# Reshaping a nanobody against a bacterial sorting domain

The target, a secretion system C-terminal sorting domain-containing protein from Bacteria candidate phyla: MLVPVGREIVLMFNEASPSLTLRVYDPSGRQVDELHVPQTGGTVSWGEGYGAGVYFIRIEGDASATTQKVILIH

The starting nanobody: QVQLQQSGGGLVQAGGSLRLSCAASGRTSSIYTVGWFRQAPGKEREFVGGINVRGGTKTYADSVRGRFTISRDDAKATVYLQMNSLKPEDTAVYYCATHNSRIYRLEEEDFDIWGQGTQVTVSS

The site spans target strand residues D33 to V37 and T43 to W46, with neighboring loops carrying P38 and E48 to Y50. The binder's CDR3 forms backbone hydrogen bonds with target H36, while its CDR2 and adjoining framework do so with S45 and T43.

All structures and binding outcomes here are computed, not measured. Numbering is sequential along each chain, and every change is to the binder.

## T to D at 57, R to E at 105

Problem: How do T to D at position 57 and R to E at position 105 affect the thermodynamic favorability of binding?

Solution: Predicted favorability drops sharply, and no reliable pose emerges. Binder T57 originally rests against target L35, and R105 against H36. Adding two negative charges near an already acidic site is plausibly costly, though either change could be responsible.

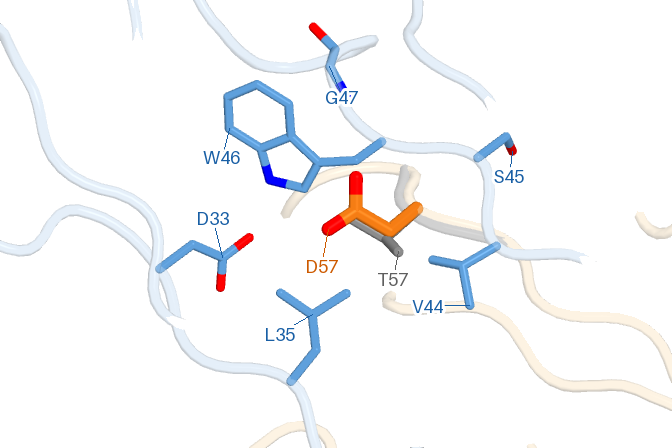
T to D at position 57, overlaid on the earlier pose near target D33, L35 and V44, with the old side chain gray, the new orange and target residues blue. Only one of the repeated predictions is pictured each time, with dashes for its possible hydrogen bonds; the discussion ignores those that don't recur across predictions.

## G to P at 56, Y to F at 104

Problem: Describe the change in predicted affinity from G to P at position 56 with Y to F at position 104.

Solution: Predicted affinity falls steeply, leaving the pose uncertain. Binder G56 originally grazes target E48, while Y104 lies against L35 and bonds to the H36 backbone. Proline restricts the loop and phenylalanine lacks a hydroxyl; either might matter.

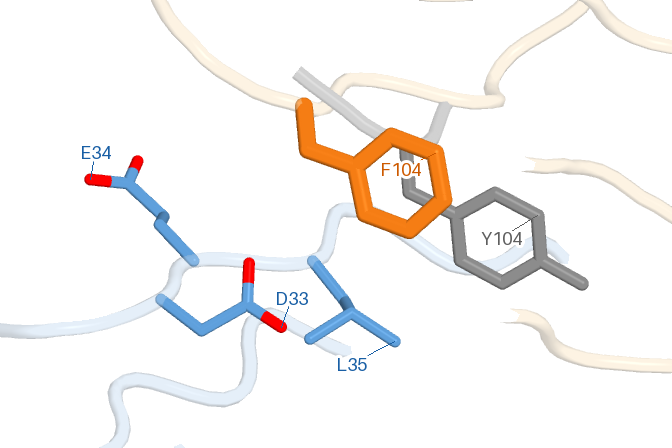
Y to F at position 104, near target D33, E34 and L35.

## T to N at 33, Y to F at 104

Problem: Does binding survive T to N at position 33 and Y to F at position 104 intact?

Solution: No, it is predicted to weaken, with no dependable pose. Binder T33, in CDR1, has no stable target contact to lose. That casts suspicion on position 104, although N33 could act indirectly.

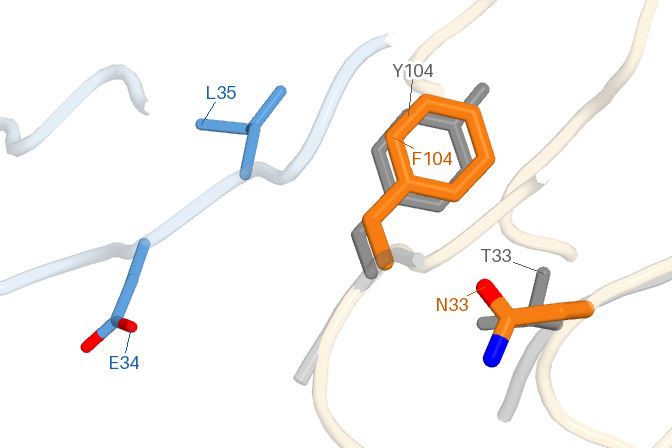
Y to F at position 104 and T to N at position 33, with target E34 and L35.

## T to V at 57

Problem: Is T to V at position 57 worth making?

Solution: Probably not; binding is predicted to fall. Valine replaces threonine's hydroxyl with a methyl, which would seem to suit target L35. Yet the pose becomes uncertain, so contacts offer no explanation. The starting design remains the running best.

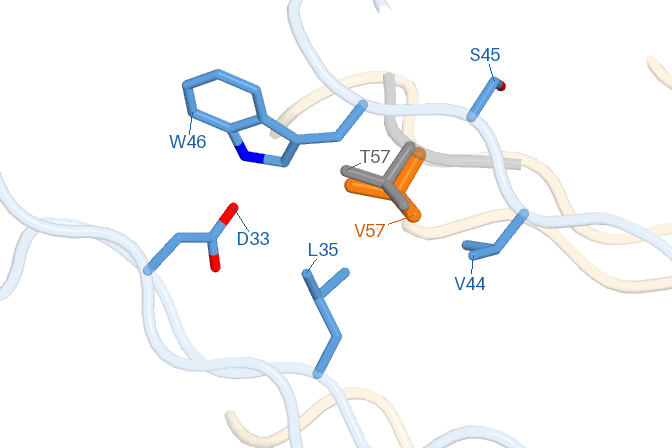
T to V at position 57, near target L35, V44 and W46.

## K to R at 58

Problem: What happens to binding with K to R at position 58?

Solution: Very little, by prediction. Arginine keeps the backbone hydrogen bond to target S45 but loses lysine's salt bridge to E48, suggesting that this bridge contributes little. The change is not kept.

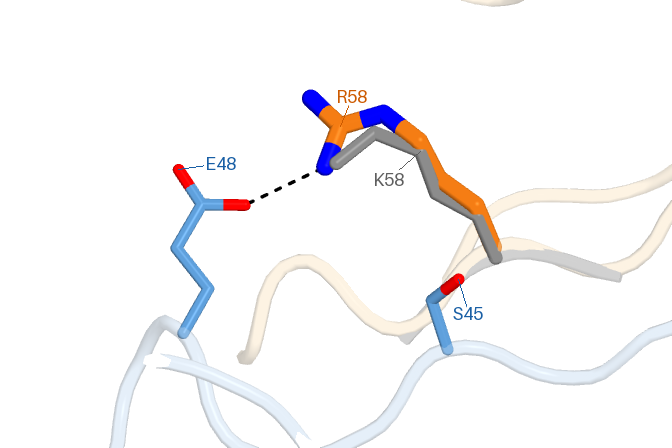
K to R at position 58, beside target S45 and E48.

## N to R at 52

Problem: Predict the direction in which N to R at position 52 shifts affinity.

Solution: Upward; predicted affinity rises. Binder N52 has no lasting target contact, whereas the longer, positive arginine forms a salt bridge with target D33. This apparently outweighs losing the contacts of binder T57 with L35 and K58 with E48. This design becomes the running best.

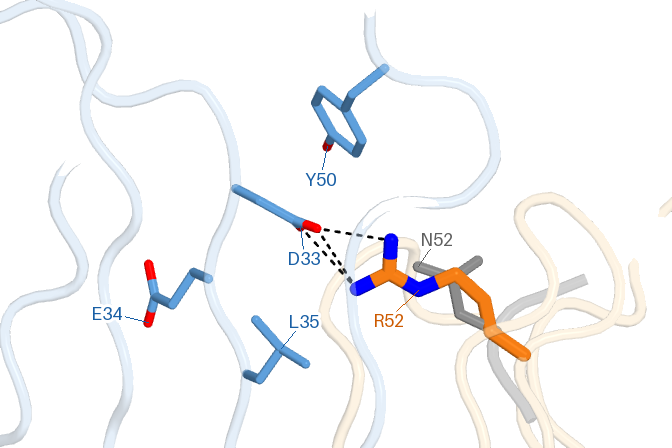
N to R at position 52, near target D33, E34 and Y50.

## R to N at 52, Y to F at 104

Problem: How is the favorability of binding affected by R to N at position 52 and Y to F at position 104?

Solution: It goes far down in the prediction. Asparagine gives up the charge that pairs with target D33. This design is also simply the starting sequence with F104, yet it lacks the starting design's defined pose, which suggests that tyrosine matters too.

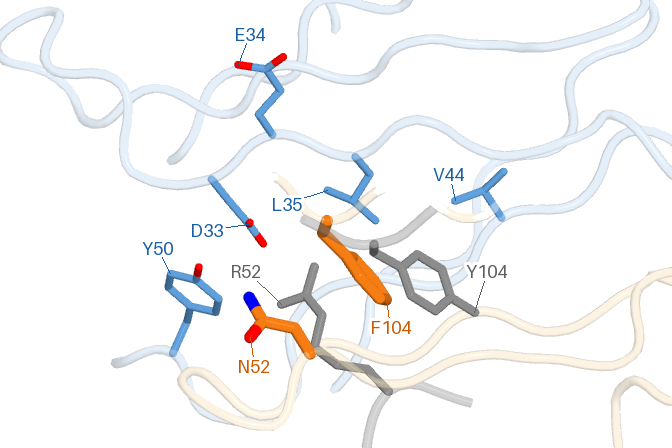
R to N at position 52 and Y to F at position 104, with target D33, E34 and L35.

## G to S at 55, Y to F at 104

Problem: Describe how predicted affinity responds to G to S at position 55 with Y to F at position 104.

Solution: It falls heavily, and the binder has no trustworthy placement. In the running best, G55 only brushes target E48. With F104 also present, serine cannot be judged separately.

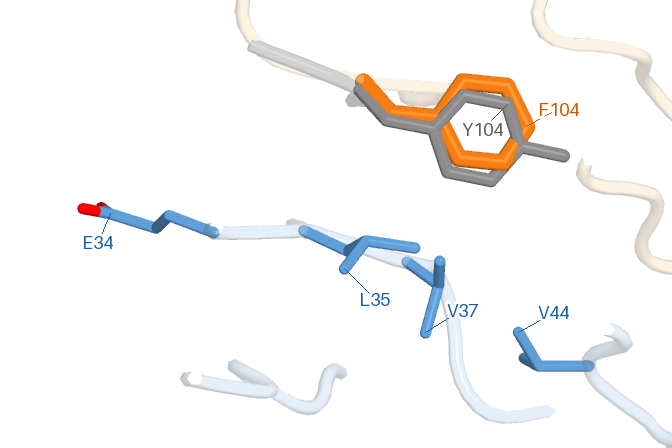
Y to F at position 104, near target L35, V37 and V44.

## G to R at 55, G to L at 56

Problem: Does binding survive G to R at position 55 and G to L at position 56 intact?

Solution: Yes, and it is predicted to improve. Two glycines that hardly reach the target gain side chains. Binder R55 hydrogen-bonds to the target G49 backbone and leans on Y50, while L56 packs against E48 and bonds to it through its own backbone. Binder I103 loses contact with E34, but the pair's fuller coverage of the target loop probably compensates. Both changes join the running best.

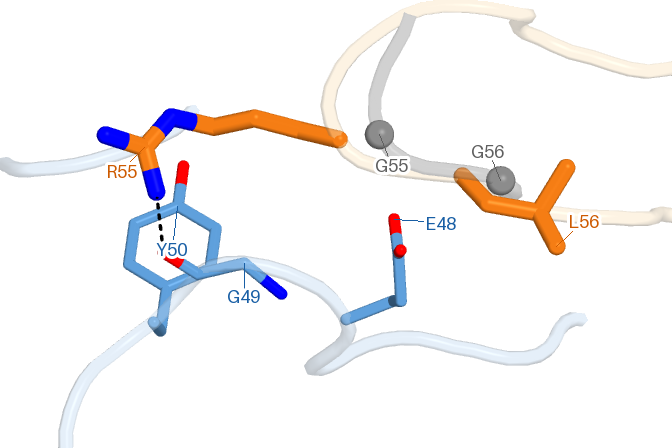
G to R at position 55 and G to L at position 56, with target E48, G49 and Y50.

## R to W at 55

Problem: Would R to W at position 55 be worthwhile?

Solution: Probably not; weaker binding is predicted. Tryptophan packs against target G49 and Y50, but arginine's hydrogen bond disappears, as does the bond from binder L56 to E48. New contacts from binder I103 and Y104 to E34 evidently do not compensate. This loop seems to prefer a flexible, polar partner over a bulky ring.

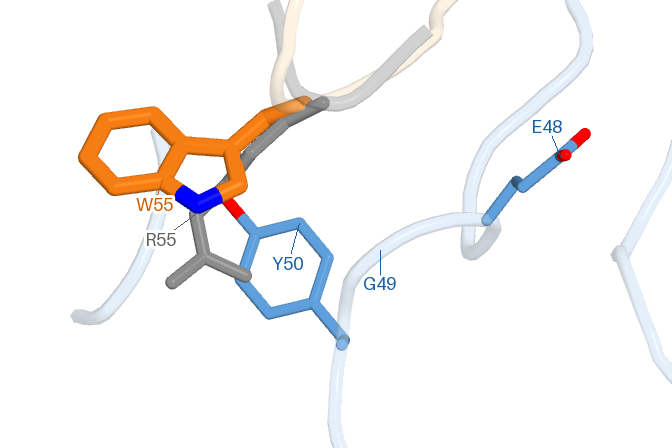
R to W at position 55, beside target E48, G49 and Y50.

## K to R at 58

Problem: What happens if the current running best takes K to R at position 58?

Solution: Predicted binding is roughly unchanged. Both residues make the same backbone hydrogen bonds to target S45, which plausibly makes them interchangeable. Lysine stays.

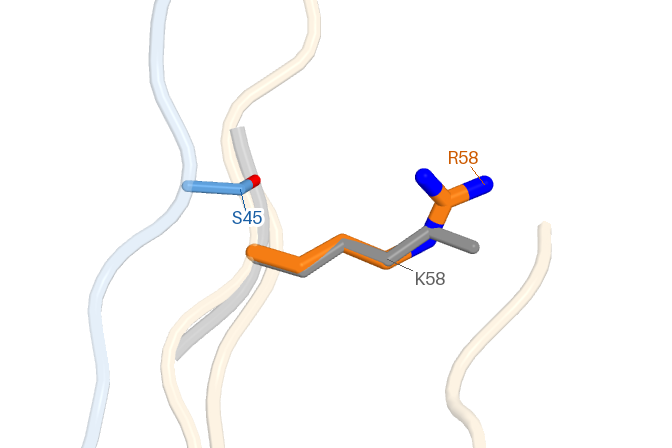
K to R at position 58, beside target S45.

## L to G at 56, Y to F at 104

Problem: Which way do L to G at position 56 and Y to F at position 104 shift affinity?

Solution: Downward; a large drop is predicted. Glycine surrenders leucine's packing and hydrogen bond with target E48. Binder F104 keeps the L35 and H36 contacts and adds V37, while T59 gains a hydrogen bond to target T43 and R72 a salt bridge to E48. Losing leucine is the visible cost, but the missing hydroxyl may contribute.

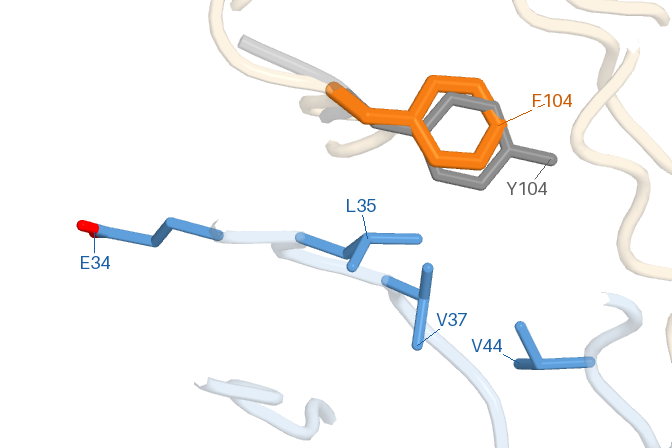
Y to F at position 104, among target E34, L35, V37 and V44.

## I to V at 31, T to V at 57

Problem: How do I to V at position 31 and T to V at position 57 affect the favorability of binding?

Solution: Predicted favorability goes up. Binder T57 now only skims the target, whereas V57 makes a nonpolar contact with L35. Position 31 has no consistent contact either way, and binder R55 loses its bond to G49. Since V57 alone hurt the starting design, the gain may depend on the remodeled CDR2, on V31, or on both. The pair enters the running best.

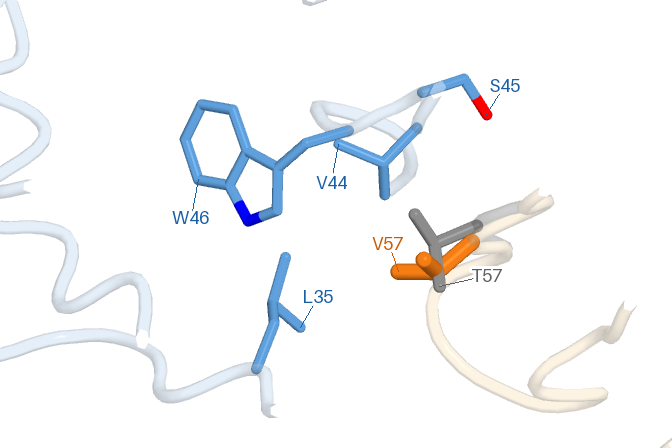
T to V at position 57, near target L35, V44 and W46.

## V to L at 57

Problem: Describe the change in predicted affinity from V to L at position 57.

Solution: It falls sharply. Leucine touches target V44 as well as L35, and binder R55 regains its bond to G49. However, binder D62 now approaches the like-charged target E15. The larger side chain may push the binder into a poorer fit, despite the added contacts.

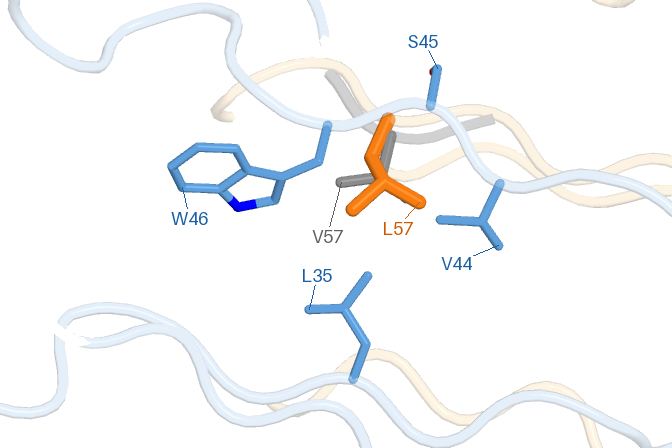
V to L at position 57, near target L35, V44 and W46.

## R to Y at 52, T to W at 59

Problem: Does binding survive R to Y at position 52 and T to W at position 59 intact?

Solution: No, it is predicted to weaken greatly, with no convincing pose. Tyrosine cannot replace the salt bridge to target D33, and tryptophan may be too large where binder T59 meets V44. Their effects cannot be separated.

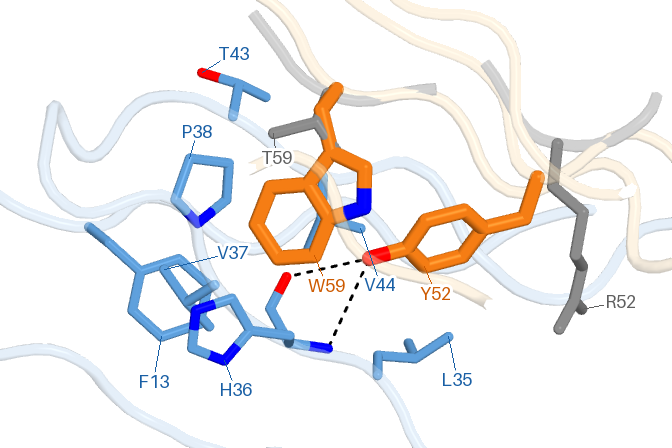
R to Y at position 52 and T to W at position 59, with target L35, V37 and V44.

## L to Y at 56, T to R at 59

Problem: Are L to Y at position 56 and T to R at position 59 worth making?

Solution: Probably not; a steep loss is predicted, and the pose is unresolved. Tyrosine may disturb leucine's fit against target E48, or a long, charged arginine may sit badly against nonpolar V44.

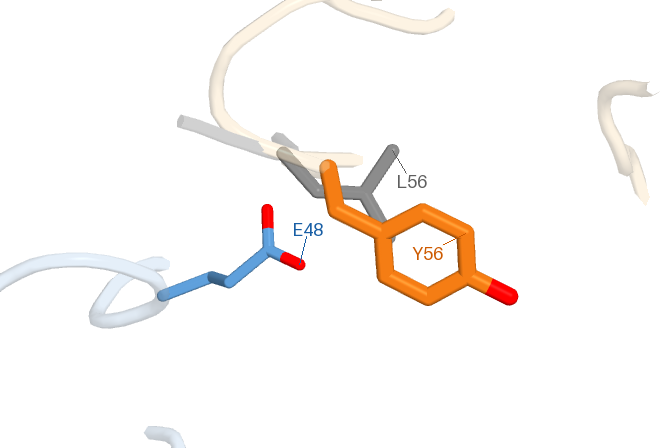
L to Y at position 56, overlaid on the earlier pose beside target E48.

## L to F at 56, L to T at 106

Problem: What happens to binding with L to F at position 56 and L to T at position 106?

Solution: It becomes much weaker in the prediction. Binder F56 still packs against target E48 but loses the hydrogen bond. T106 gives up leucine's backbone bond to H36 and packing on P38, scarcely reaching either. Binder Y104 gains a bond to E34, but F47, K58 and D62 each lose a contact, suggesting a wider loosening that either change could cause.

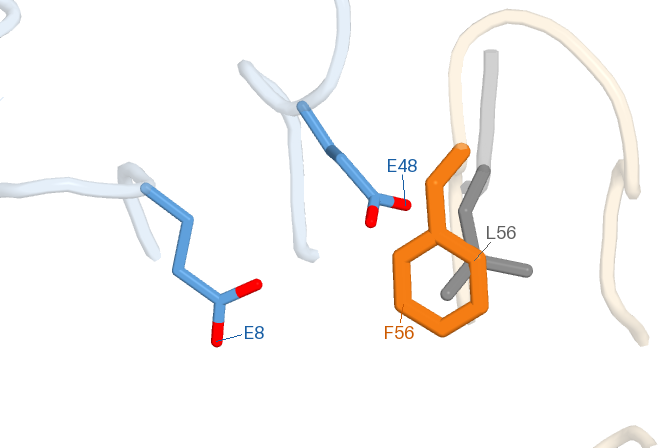
L to F at position 56, with target E8 and E48.

## What this target wants from a binder

The best design overall: QVQLQQSGGGLVQAGGSLRLSCAASGRTSSVYTVGWFRQAPGKEREFVGGIRVRRLVKTYADSVRGRFTISRDDAKATVYLQMNSLKPEDTAVYYCATHNSRIYRLEEEDFDIWGQGTQVTVSS

It carries V31, R52, R55, L56 and V57, and is predicted to bind far better than the start, with a moderately confident interface.

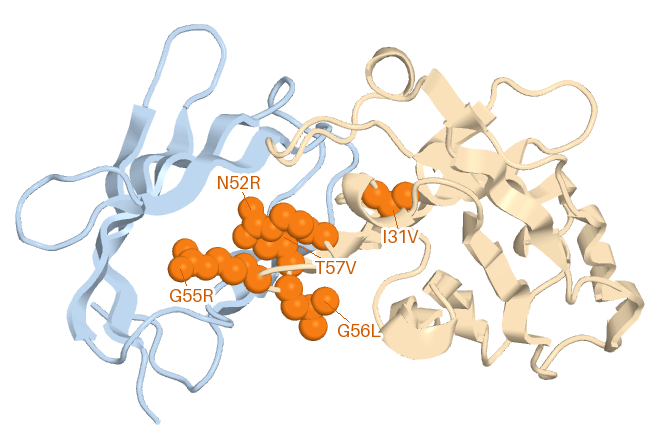
The final complex, with the target pale blue, the binder pale orange and changed side chains as orange spheres.

The predictions favor preserving backbone pairing along both target strands: binder K58 and Y60 with S45 and T43, and Y104 and L106 with H36. Lysine or arginine serves at position 58.

They favor positive side chains facing the acidic patches, with binder R52 meeting target D33 and framework R72 meeting E48. At the target loop, they favor R55, which in the final model packs against and hydrogen-bonds to Y50, alongside L56 against E48.

Compact side chains appear to suit the nonpolar surface: binder V57 on target L35, in this background, and T59 on V44. Binder F47, L106 and E107 surround target P38.

The predictions disfavor leucine at 57 and tryptophan at 55. Every design with F104, added acidic residues, a bulky residue at 59 or a ring at 56 also fares worse, though those changes come in pairs and their individual costs remain uncertain.